User: The target is 2-dehydro-3-deoxyphosphogluconate aldolase/4-hydroxy-2-oxoglutarate aldolase from Clostridia.

Target sequence: MIKMKVLNALKSCKIVAVVRGETKEVGIEISESCIKGNVKAIEVAYTNKFANDIIEELSEKYAKDDEVVIGAGTVLDSETARMAILRGAKYIVSPSFSEETAKLCNRYNIPYIPGVMTITEIVTAYESGVDIVKVFPGSAFGQGYIKSIKGPLPYANIMVTGGVNLDNIDSWANTDVDLVGIGGELNKLGELGKFDEIEAICNQYVDKFNKARSI

Starting minibinder: SSAEEADLEEDLEELIIIYAALRKGLEKMEEEGNDDKKLRDKILFRMKRIVRFMKETAEKLIKVMAAQ

Modelled complex:
Amino acid sequence: MIKMKVLNALKSCKIVAVVRGETKEVGIEISESCIKGNVKAIEVAYTNKFANDIIEELSEKYAKDDEVVIGAGTVLDSETARMAILRGAKYIVSPSFSEETAKLCNRYNIPYIPGVMTITEIVTAYESGVDIVKVFPGSAFGQGYIKSIKGPLPYANIMVTGGVNLDNIDSWANTDVDLVGIGGELNKLGELGKFDEIEAICNQYVDKFNKARSI
Amino acid sequence: SSAEEADLEEDLEELIIIYAALRKGLEKMEEEGNDDKKLRDKILFRMKRIVRFMKETAEKLIKVMAAQ
Repeated sequence: MIKMKVLNALKSCKIVAVVRGETKEVGIEISESCIKGNVKAIEVAYTNKFANDIIEELSEKYAKDDEVVIGAGTVLDSETARMAILRGAKYIVSPSFSEETAKLCNRYNIPYIPGVMTITEIVTAYESGVDIVKVFPGSAFGQGYIKSIKGPLPYANIMVTGGVNLDNIDSWANTDVDLVGIGGELNKLGELGKFDEIEAICNQYVDKFNKARSI
Repeated sequence: SSAEEADLEEDLEELIIIYAALRKGLEKMEEEGNDDKKLRDKILFRMKRIVRFMKETAEKLIKVMAAQ
């Protein structure tokens, strides 16, 4: 999948499921349940020691479905980014900006989504060819921070994670945010084996987000 | 709620990971003799903000647990 197609698919998905799980099988089941629930952007976290295997299996399973985008999260260095890309990850999410990771992602034509906290950090990331930046935790910065960024940088693409839930996703959708990340509730349900509930809740996230964006 | 508790727990876990990565970045600079003051100050500033976010997230988590 070409970088431009990945970026378009991410922005079309609007909601990213951050997947952890204690085992490979749970991580895959959470991801599949999210996709069935119409949350089709999956970010497999490298806090899971099975992340490589989960990324590989999901990438193979959904290789012909251009609506599903499999990426890697909690990628702390370029070595981990290279491993994730080799296993089929189509985008790389990190908690902070790394110039070396940005160069590697550019080398392989892969979207890099680094965490940022200031306008200066956003500009630095943008100068390195980054297209989307991550703001975390959303609950600490607040919905108003999106306007604070997009005022001076109206072309910035922003993903917010942390503190996004069913109760407030409509308020996030009413900002100019490009993507939101969800995960904690879904991962807890997955650890309990409640995969049908993951599918149902994902449908609710999508429905609420879309309703808030339409009049 | 258990959903809110799970979300706050995951947020706190991610903040701890960010702090550890920033701390390792400072250690690597010291080991390599890197004296880039601007980079060091950016890392320290970000670490201070992460600690504040950890405190806030932990306080919310305790309140949610106490309300149940």

Expert: Every structure and every effect on binding discussed here comes from computational prediction, not measurement.

User: Does changing the binder's D to Y at position 11 improve or worsen binding?

Expert: It is predicted to worsen it greatly. D11, in the binder's first helix, lies against target F136 and G162 and hydrogen-bonds to the backbone of G163. With tyrosine, no reliable complex emerges. A bulky ring probably cannot replace a small carboxylate so close to the target's backbone. The starting design remains the template.

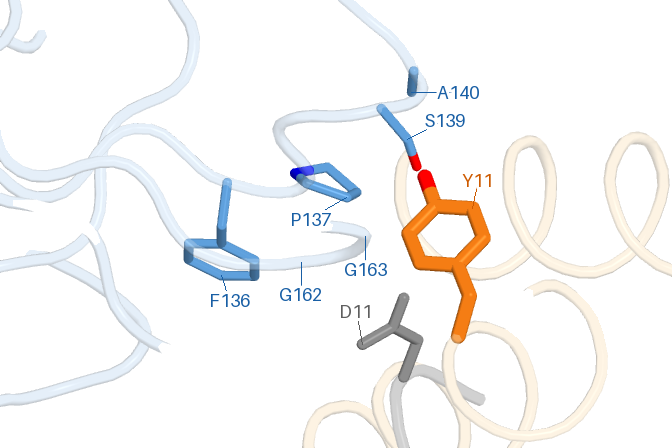
D to Y at position 11 near target F136, G162 and G163, with the old side chain gray, the new one orange and target residues blue. Dashes in these pictures mark polar contacts in a single prediction; the discussion ignores those that don't recur across predictions.

User: With A to N at position 21, does the variant bind more tightly or more loosely than the template?

Expert: More tightly, by prediction. A21 only grazes target L76, while asparagine brushes S96 as well. The longer polar side chain may suit the neighboring serine, though such light contacts hardly explain the gain. This variant becomes the template.

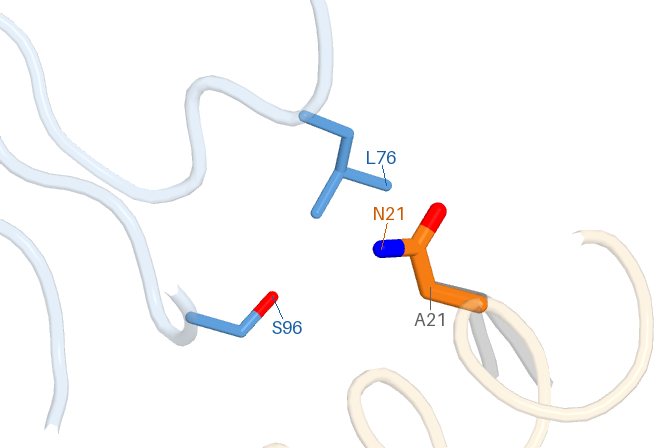
A to N at position 21, beside target L76 and S96.

User: Is it an improvement to combine L to I at position 15, F to E at 45, R to W at 46 and K to L at 60?

Expert: No, it is a large predicted step backward, with no dependable binding pose. In the template, L15 rests on target F136, and R46, in the second helix, forms a salt bridge with target E121 that tryptophan cannot make. F45 and K60 have little or no contact. No single substitution can be blamed.

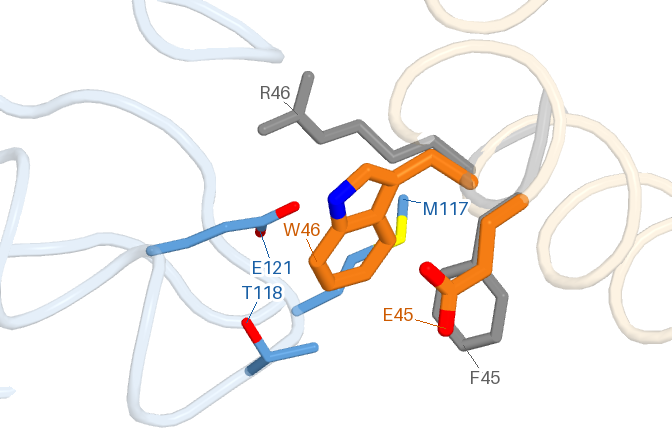
R to W at position 46 and F to E at 45, laid onto the earlier design's pose near target M117, T118 and E121.

User: Would E to K at position 10, L to M at 15 and F to I at 53 disrupt binding?

Expert: Yes, severely: the prediction yields no convincing complex. E10 pairs with target R20 and hydrogen-bonds to G184 and N187, so lysine would put like charges together. Methionine alters the side chain against target F136, and isoleucine removes a ring resting on target P137, A140 and F141. Any of these could contribute.

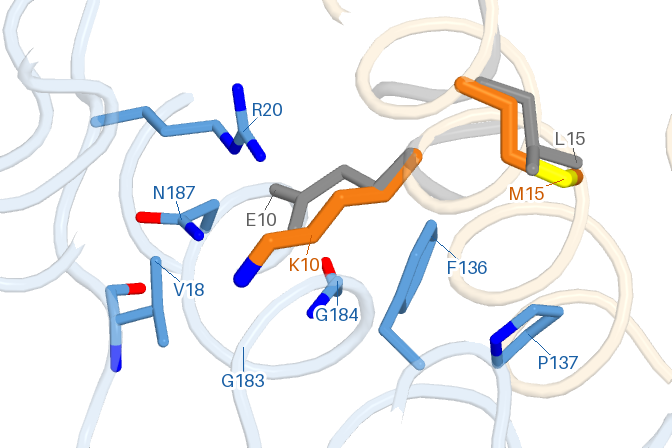
E to K at position 10 and L to M at 15, laid onto the earlier design's pose near target R20, F136 and N187.

User: Does E to D at position 14 help or hurt?

Expert: Neither; it looks neutral in the prediction. E14 forms a salt bridge with target K134, whereas the shorter aspartate pairs with R20, and both touch F136. With two basic partners nearby, either acid seems to serve. The template keeps E14.

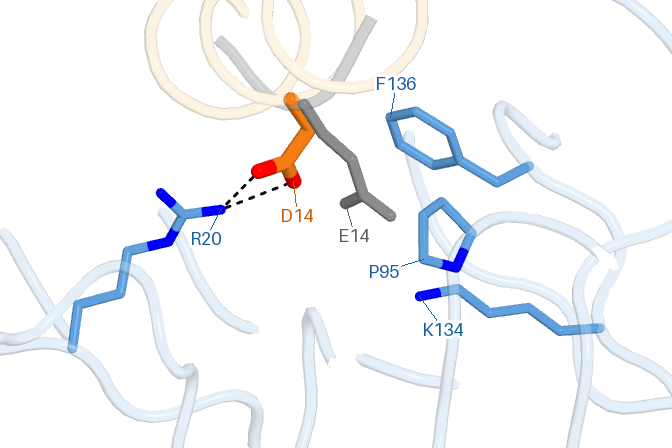
E to D at position 14, among target R20, K134 and F136.

User: Is binding tighter or looser with L to V at position 15?

Expert: Far looser, as modelled. L15 sits against target F136, and valine alone is enough to leave the binder without a reliable pose. It is shorter and branches next to the backbone, so leucine's particular shape probably matters, beyond simply being hydrophobic. L15 stays.

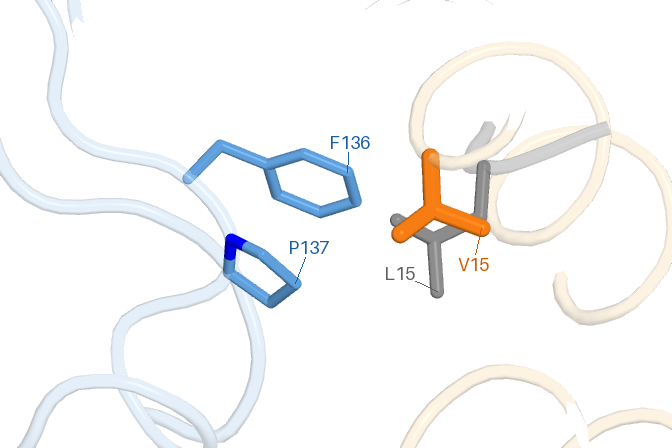
L to V at position 15, next to target F136 and P137.

User: Do D to N at position 7, E to W at 10 and K to Q at 42 improve on the template?

Expert: Yes, a predicted improvement, and the new template. D7 places a negative charge near target E185; asparagine removes it and hydrogen-bonds to both that residue's side chain and its backbone. W10 gives up the salt bridge and hydrogen bonds of E10 but spreads over target V18, R20, G183, G184 and N187. Position 42 makes no steady contact either way. Less repulsion and broader packing are both plausible causes.

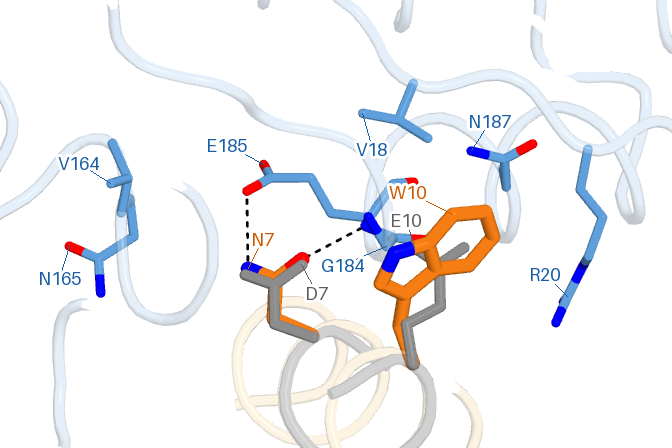
E to W at position 10 and D to N at 7, near target V18, R20, G184, E185 and N187.

User: Would A to N at position 3, R to Q at 49 and I to M at 50 disturb binding?

Expert: Yes, predicted binding weakens. N3 adds a hydrogen bond to target E185, which N7 now also leans on, and M50 touches target M117 as isoleucine does. Q49 keeps M117 but loses arginine's contact with target F141. That loss may contribute, but it is not isolated. The template stands.

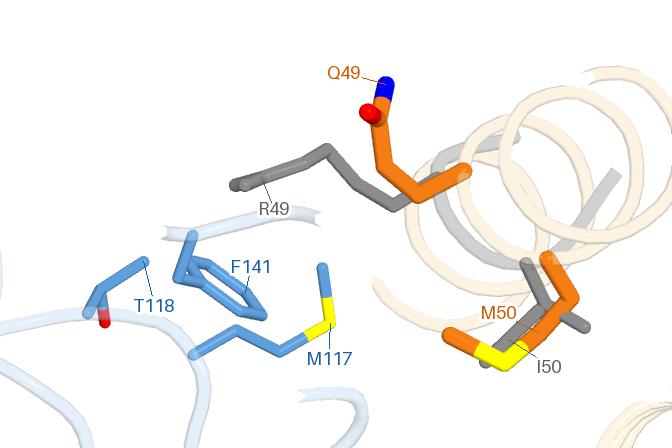
R to Q at position 49 and I to M at 50, beside target M117, T118 and F141.

User: Do E to K at position 13, E to K at 14 and I to S at 50 strengthen or weaken binding?

Expert: They weaken it greatly, in a prediction that settles on no credible pose. E13 forms a salt bridge with target R20, and E14 lies on target F136. Two lysines near target R20 and K134 would probably be repelled. Serine also removes the hydrophobic side chain that meets target M117.

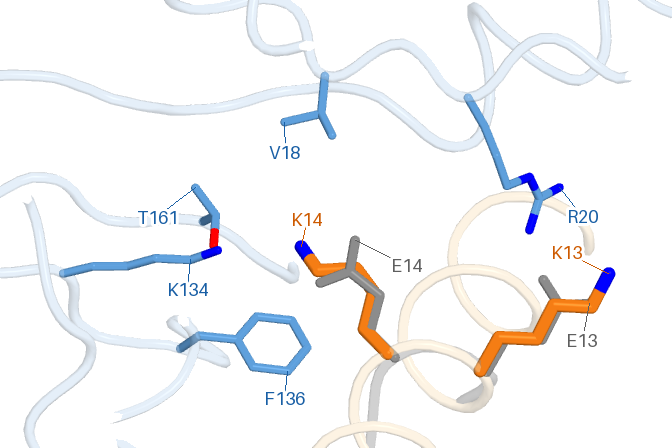
E to K at positions 14 and 13, laid onto the earlier design's pose near target R20, K134 and F136.

User: Is the variant tighter or looser with A to V at position 6, D to I at 11, N to V at 21 and F to V at 53?

Expert: It is expected to be much looser. V6 adds contact with target G184, and V21 still meets target L76. I11 gains target P137 but cannot make the hydrogen bond to G163, while V53 falls short of target F141. The added hydrophobic contact apparently does not offset those losses.

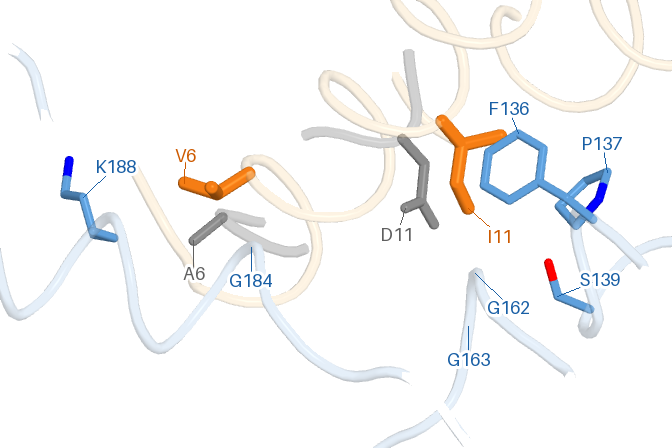
D to I at position 11 and A to V at 6, near target P137, G163, G184 and K188.

User: Is the template improved by W to N at position 10, R to W at 46, R to W at 49 and F to L at 53?

Expert: No, the predicted setback is large. N10 hydrogen-bonds to target R20 but covers much less surface than tryptophan. W46 trades the salt bridge to target E121 for a hydrogen bond and packing, W49 loses target F141, and L53 retains only target P137. Although binder N21 gains a hydrogen bond to target S96, the thinner packing in both helices probably outweighs it.

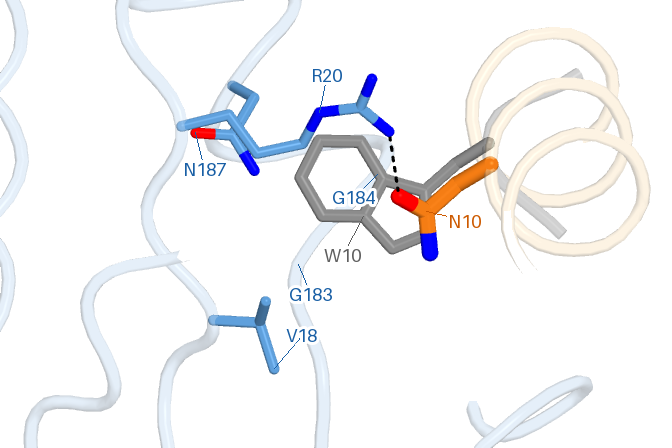
W to N at position 10, near target V18, R20, G183, G184 and N187.

User: Would I to L at position 18, K to R at 24 and I to A at 62 disrupt binding?

Expert: No, they are predicted to enhance it, and all three enter the template. L18 keeps target P95 but lets go of F136, and binder N21 gains a hydrogen bond to target S96. Positions 24 and 62 have no steady target contact before or after. The first helix may seat better, but the contacts leave the cause uncertain.

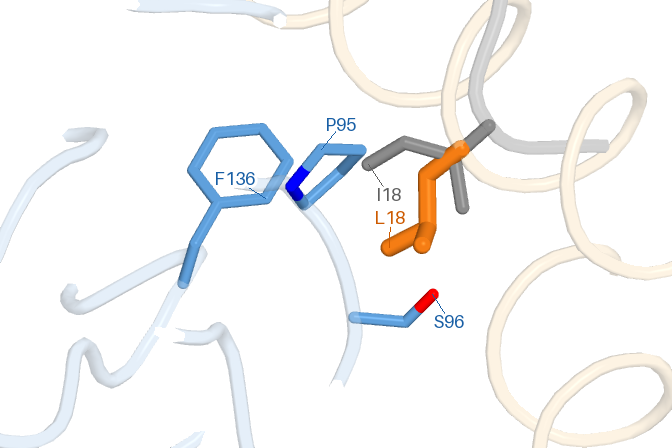
I to L at position 18, among target P95, S96 and F136.

User: Do A to N at position 6, L to M at 18 and K to L at 28 improve or worsen binding?

Expert: They worsen predicted binding sharply. N6 still touches target K188, M18 reaches target F136 as well as P95, and binder F45 picks up target T118. However, L28 cannot keep lysine's salt bridge to target E100, binder N21 loses its bond to S96, and binder R46 packs less against target E121. The polar losses may matter more than the new packing.

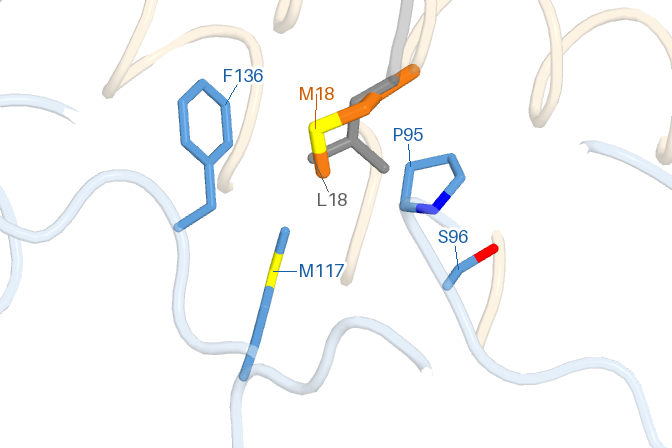
L to M at position 18, near target P95, S96, M117 and F136.

User: Is binding tighter or looser with G to M at position 25, R to Q at 46, R to M at 49 and F to W at 53?

Expert: Tighter, by prediction, so this becomes the template. W53 sets a larger ring on the same hydrophobic patch, target M117, P137, A140 and F141. Q46 replaces the salt bridge to target E121 with a hydrogen bond, and M25 grazes target S96 and F97. M49 gives up all of arginine's steady contacts, so those are not essential in this setting. The larger ring may help, as may replacing a glycine within a helix, but neither is isolated.

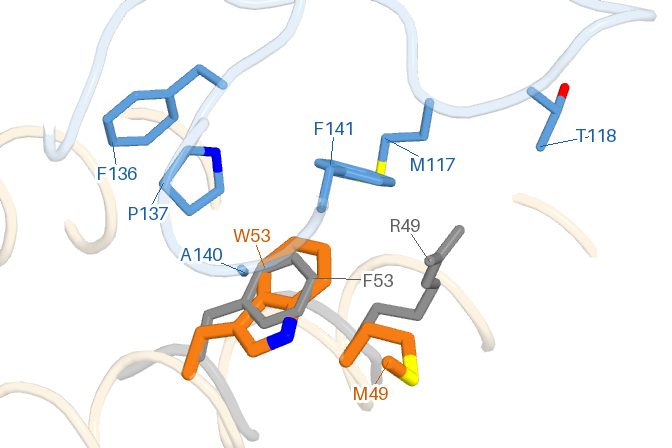
F to W at position 53 and R to M at 49, near target M117, P137, A140 and F141.

User: Do N to E at position 7, N to A at 21, Q to N at 46 and I to L at 50 make an improvement?

Expert: No, a predicted step backward. E7 keeps the backbone hydrogen bond to target E185 but brings a negative charge beside it again. A21 loses the bond to target S96 and only skims L76 and P95. N46 preserves glutamine's contacts, and L50 gains target M117. Positions 7 and 21 are the likelier causes, consistent with the earlier gains involving asparagine there.

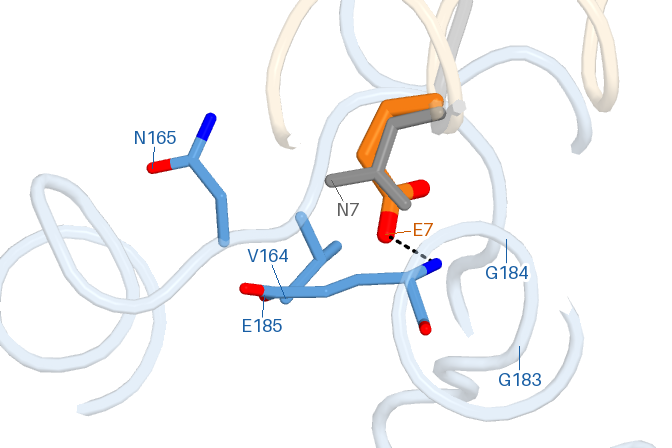
N to E at position 7, beside target G183, G184 and E185.

User: Would E to W at position 14, Q to I at 42 and I to W at 50 disrupt binding?

Expert: Yes, badly, according to the prediction. W14 touches target R20, A45, T47, T74 and F136 but forfeits the salt bridge to R20. In this template Q42 hydrogen-bonds to target E121, which isoleucine cannot do. W50 gains target M117 and binder L18 gains F136, while binder K28 loses target E100. Again, extra packing seems a poor exchange for polar partners.

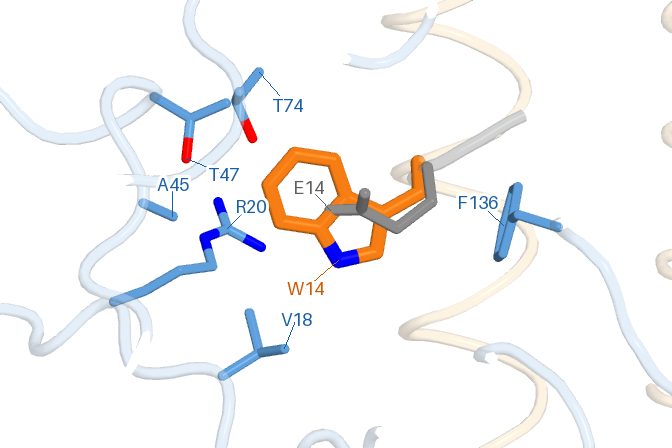
E to W at position 14, among target R20, A45, T47, T74 and F136.

User: Do A to H at position 6, L to M at 22 and Q to M at 46 help or hurt?

Expert: They hurt predicted binding. H6 meets target K188 as alanine does, M22 adds only a faint touch on target M117, and binder L18 gains target F136. M46 lies against M117 and E121 but cannot donate glutamine's hydrogen bond to the latter, a plausible cost. The template is retained.

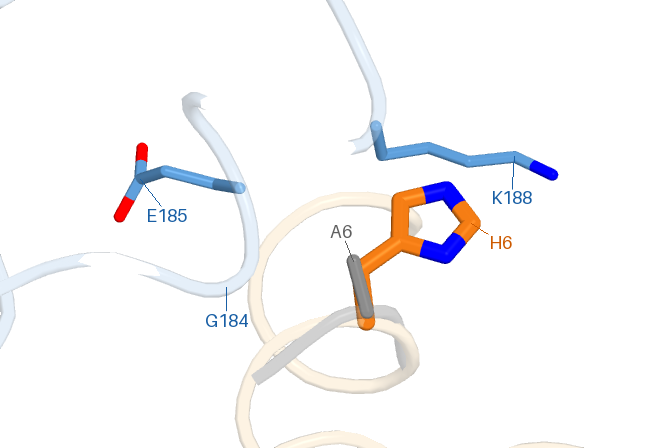
A to H at position 6, near target G184, E185 and K188.

User: Is binding tighter or looser with D to S at position 11, E to R at 14, L to V at 15 and N to Q at 21?

Expert: Far looser, with no trustworthy pose predicted. In the template, D11 bonds to target G163, E14 pairs with target R20, L15 covers target F136 and P137, and N21 bonds to target S96. Valine at 15 is very damaging alone in an earlier template and could suffice here, while arginine at 14 probably adds repulsion.

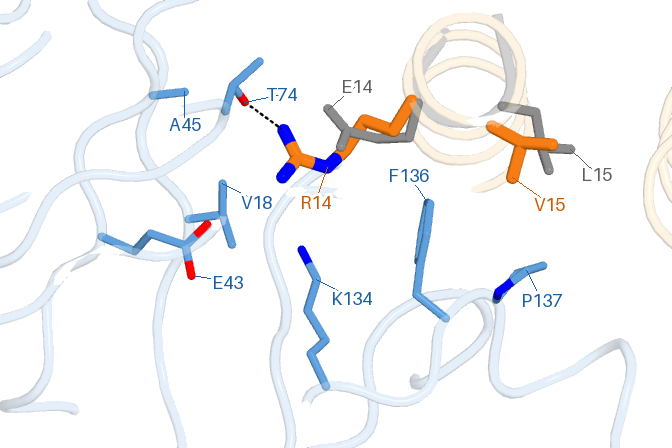
E to R at position 14 and L to V at 15, near target E43, K134, F136 and P137.

User: Which design is best overall, and what does this target want?

Expert: The best is the template that introduces M25, Q46, M49 and W53, while carrying N7, W10, L18, N21, R24, Q42 and A62. It has a confidently modelled interface and is predicted to bind far better than the starting design.

Final sequence: SSAEEANLEWDLEELIILYANLRRMLEKMEEEGNDDKKLRDQILFQMKMIVRWMKETAEKLAKVMAAQ

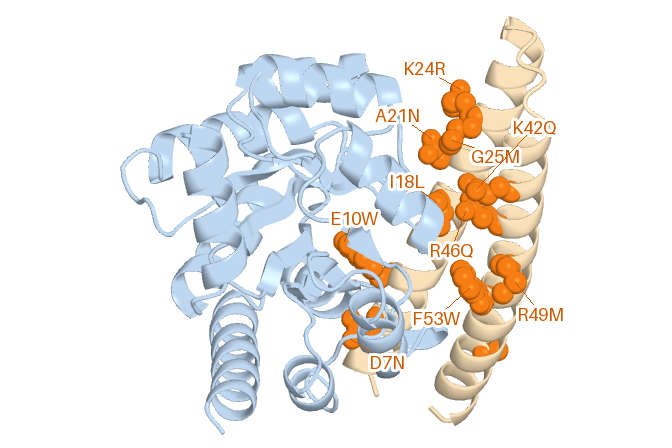
The whole final complex, with the target pale blue, the binder pale orange and side chains that differ from the start as orange spheres.

In the binder's first helix, the predictions favor D11 against the backbone of target G163, L15 on target F136 and P137, and asparagine at 21 near target S96. Single substitutions support these choices, as they do either acid at 14 near target R20 and K134.

The other preferences come from combined substitutions and are less certain. They include neutral N7 beside target E185, a broad ring at 10 over target R20 and G184, L18 on target P95, and the salt bridges of E13 with target R20 and K28 with target E100. In the second helix, they include hydrogen-bond donors at 42 and 46 for target E121 and a large aromatic at 53 on target M117, P137, A140 and F141.

The predictions argue against replacing D11 or L15, placing positive charges at 10, 13 or 14, putting an acid at 7, shrinking the ring at 53, and giving up polar partners merely to add hydrophobic contact.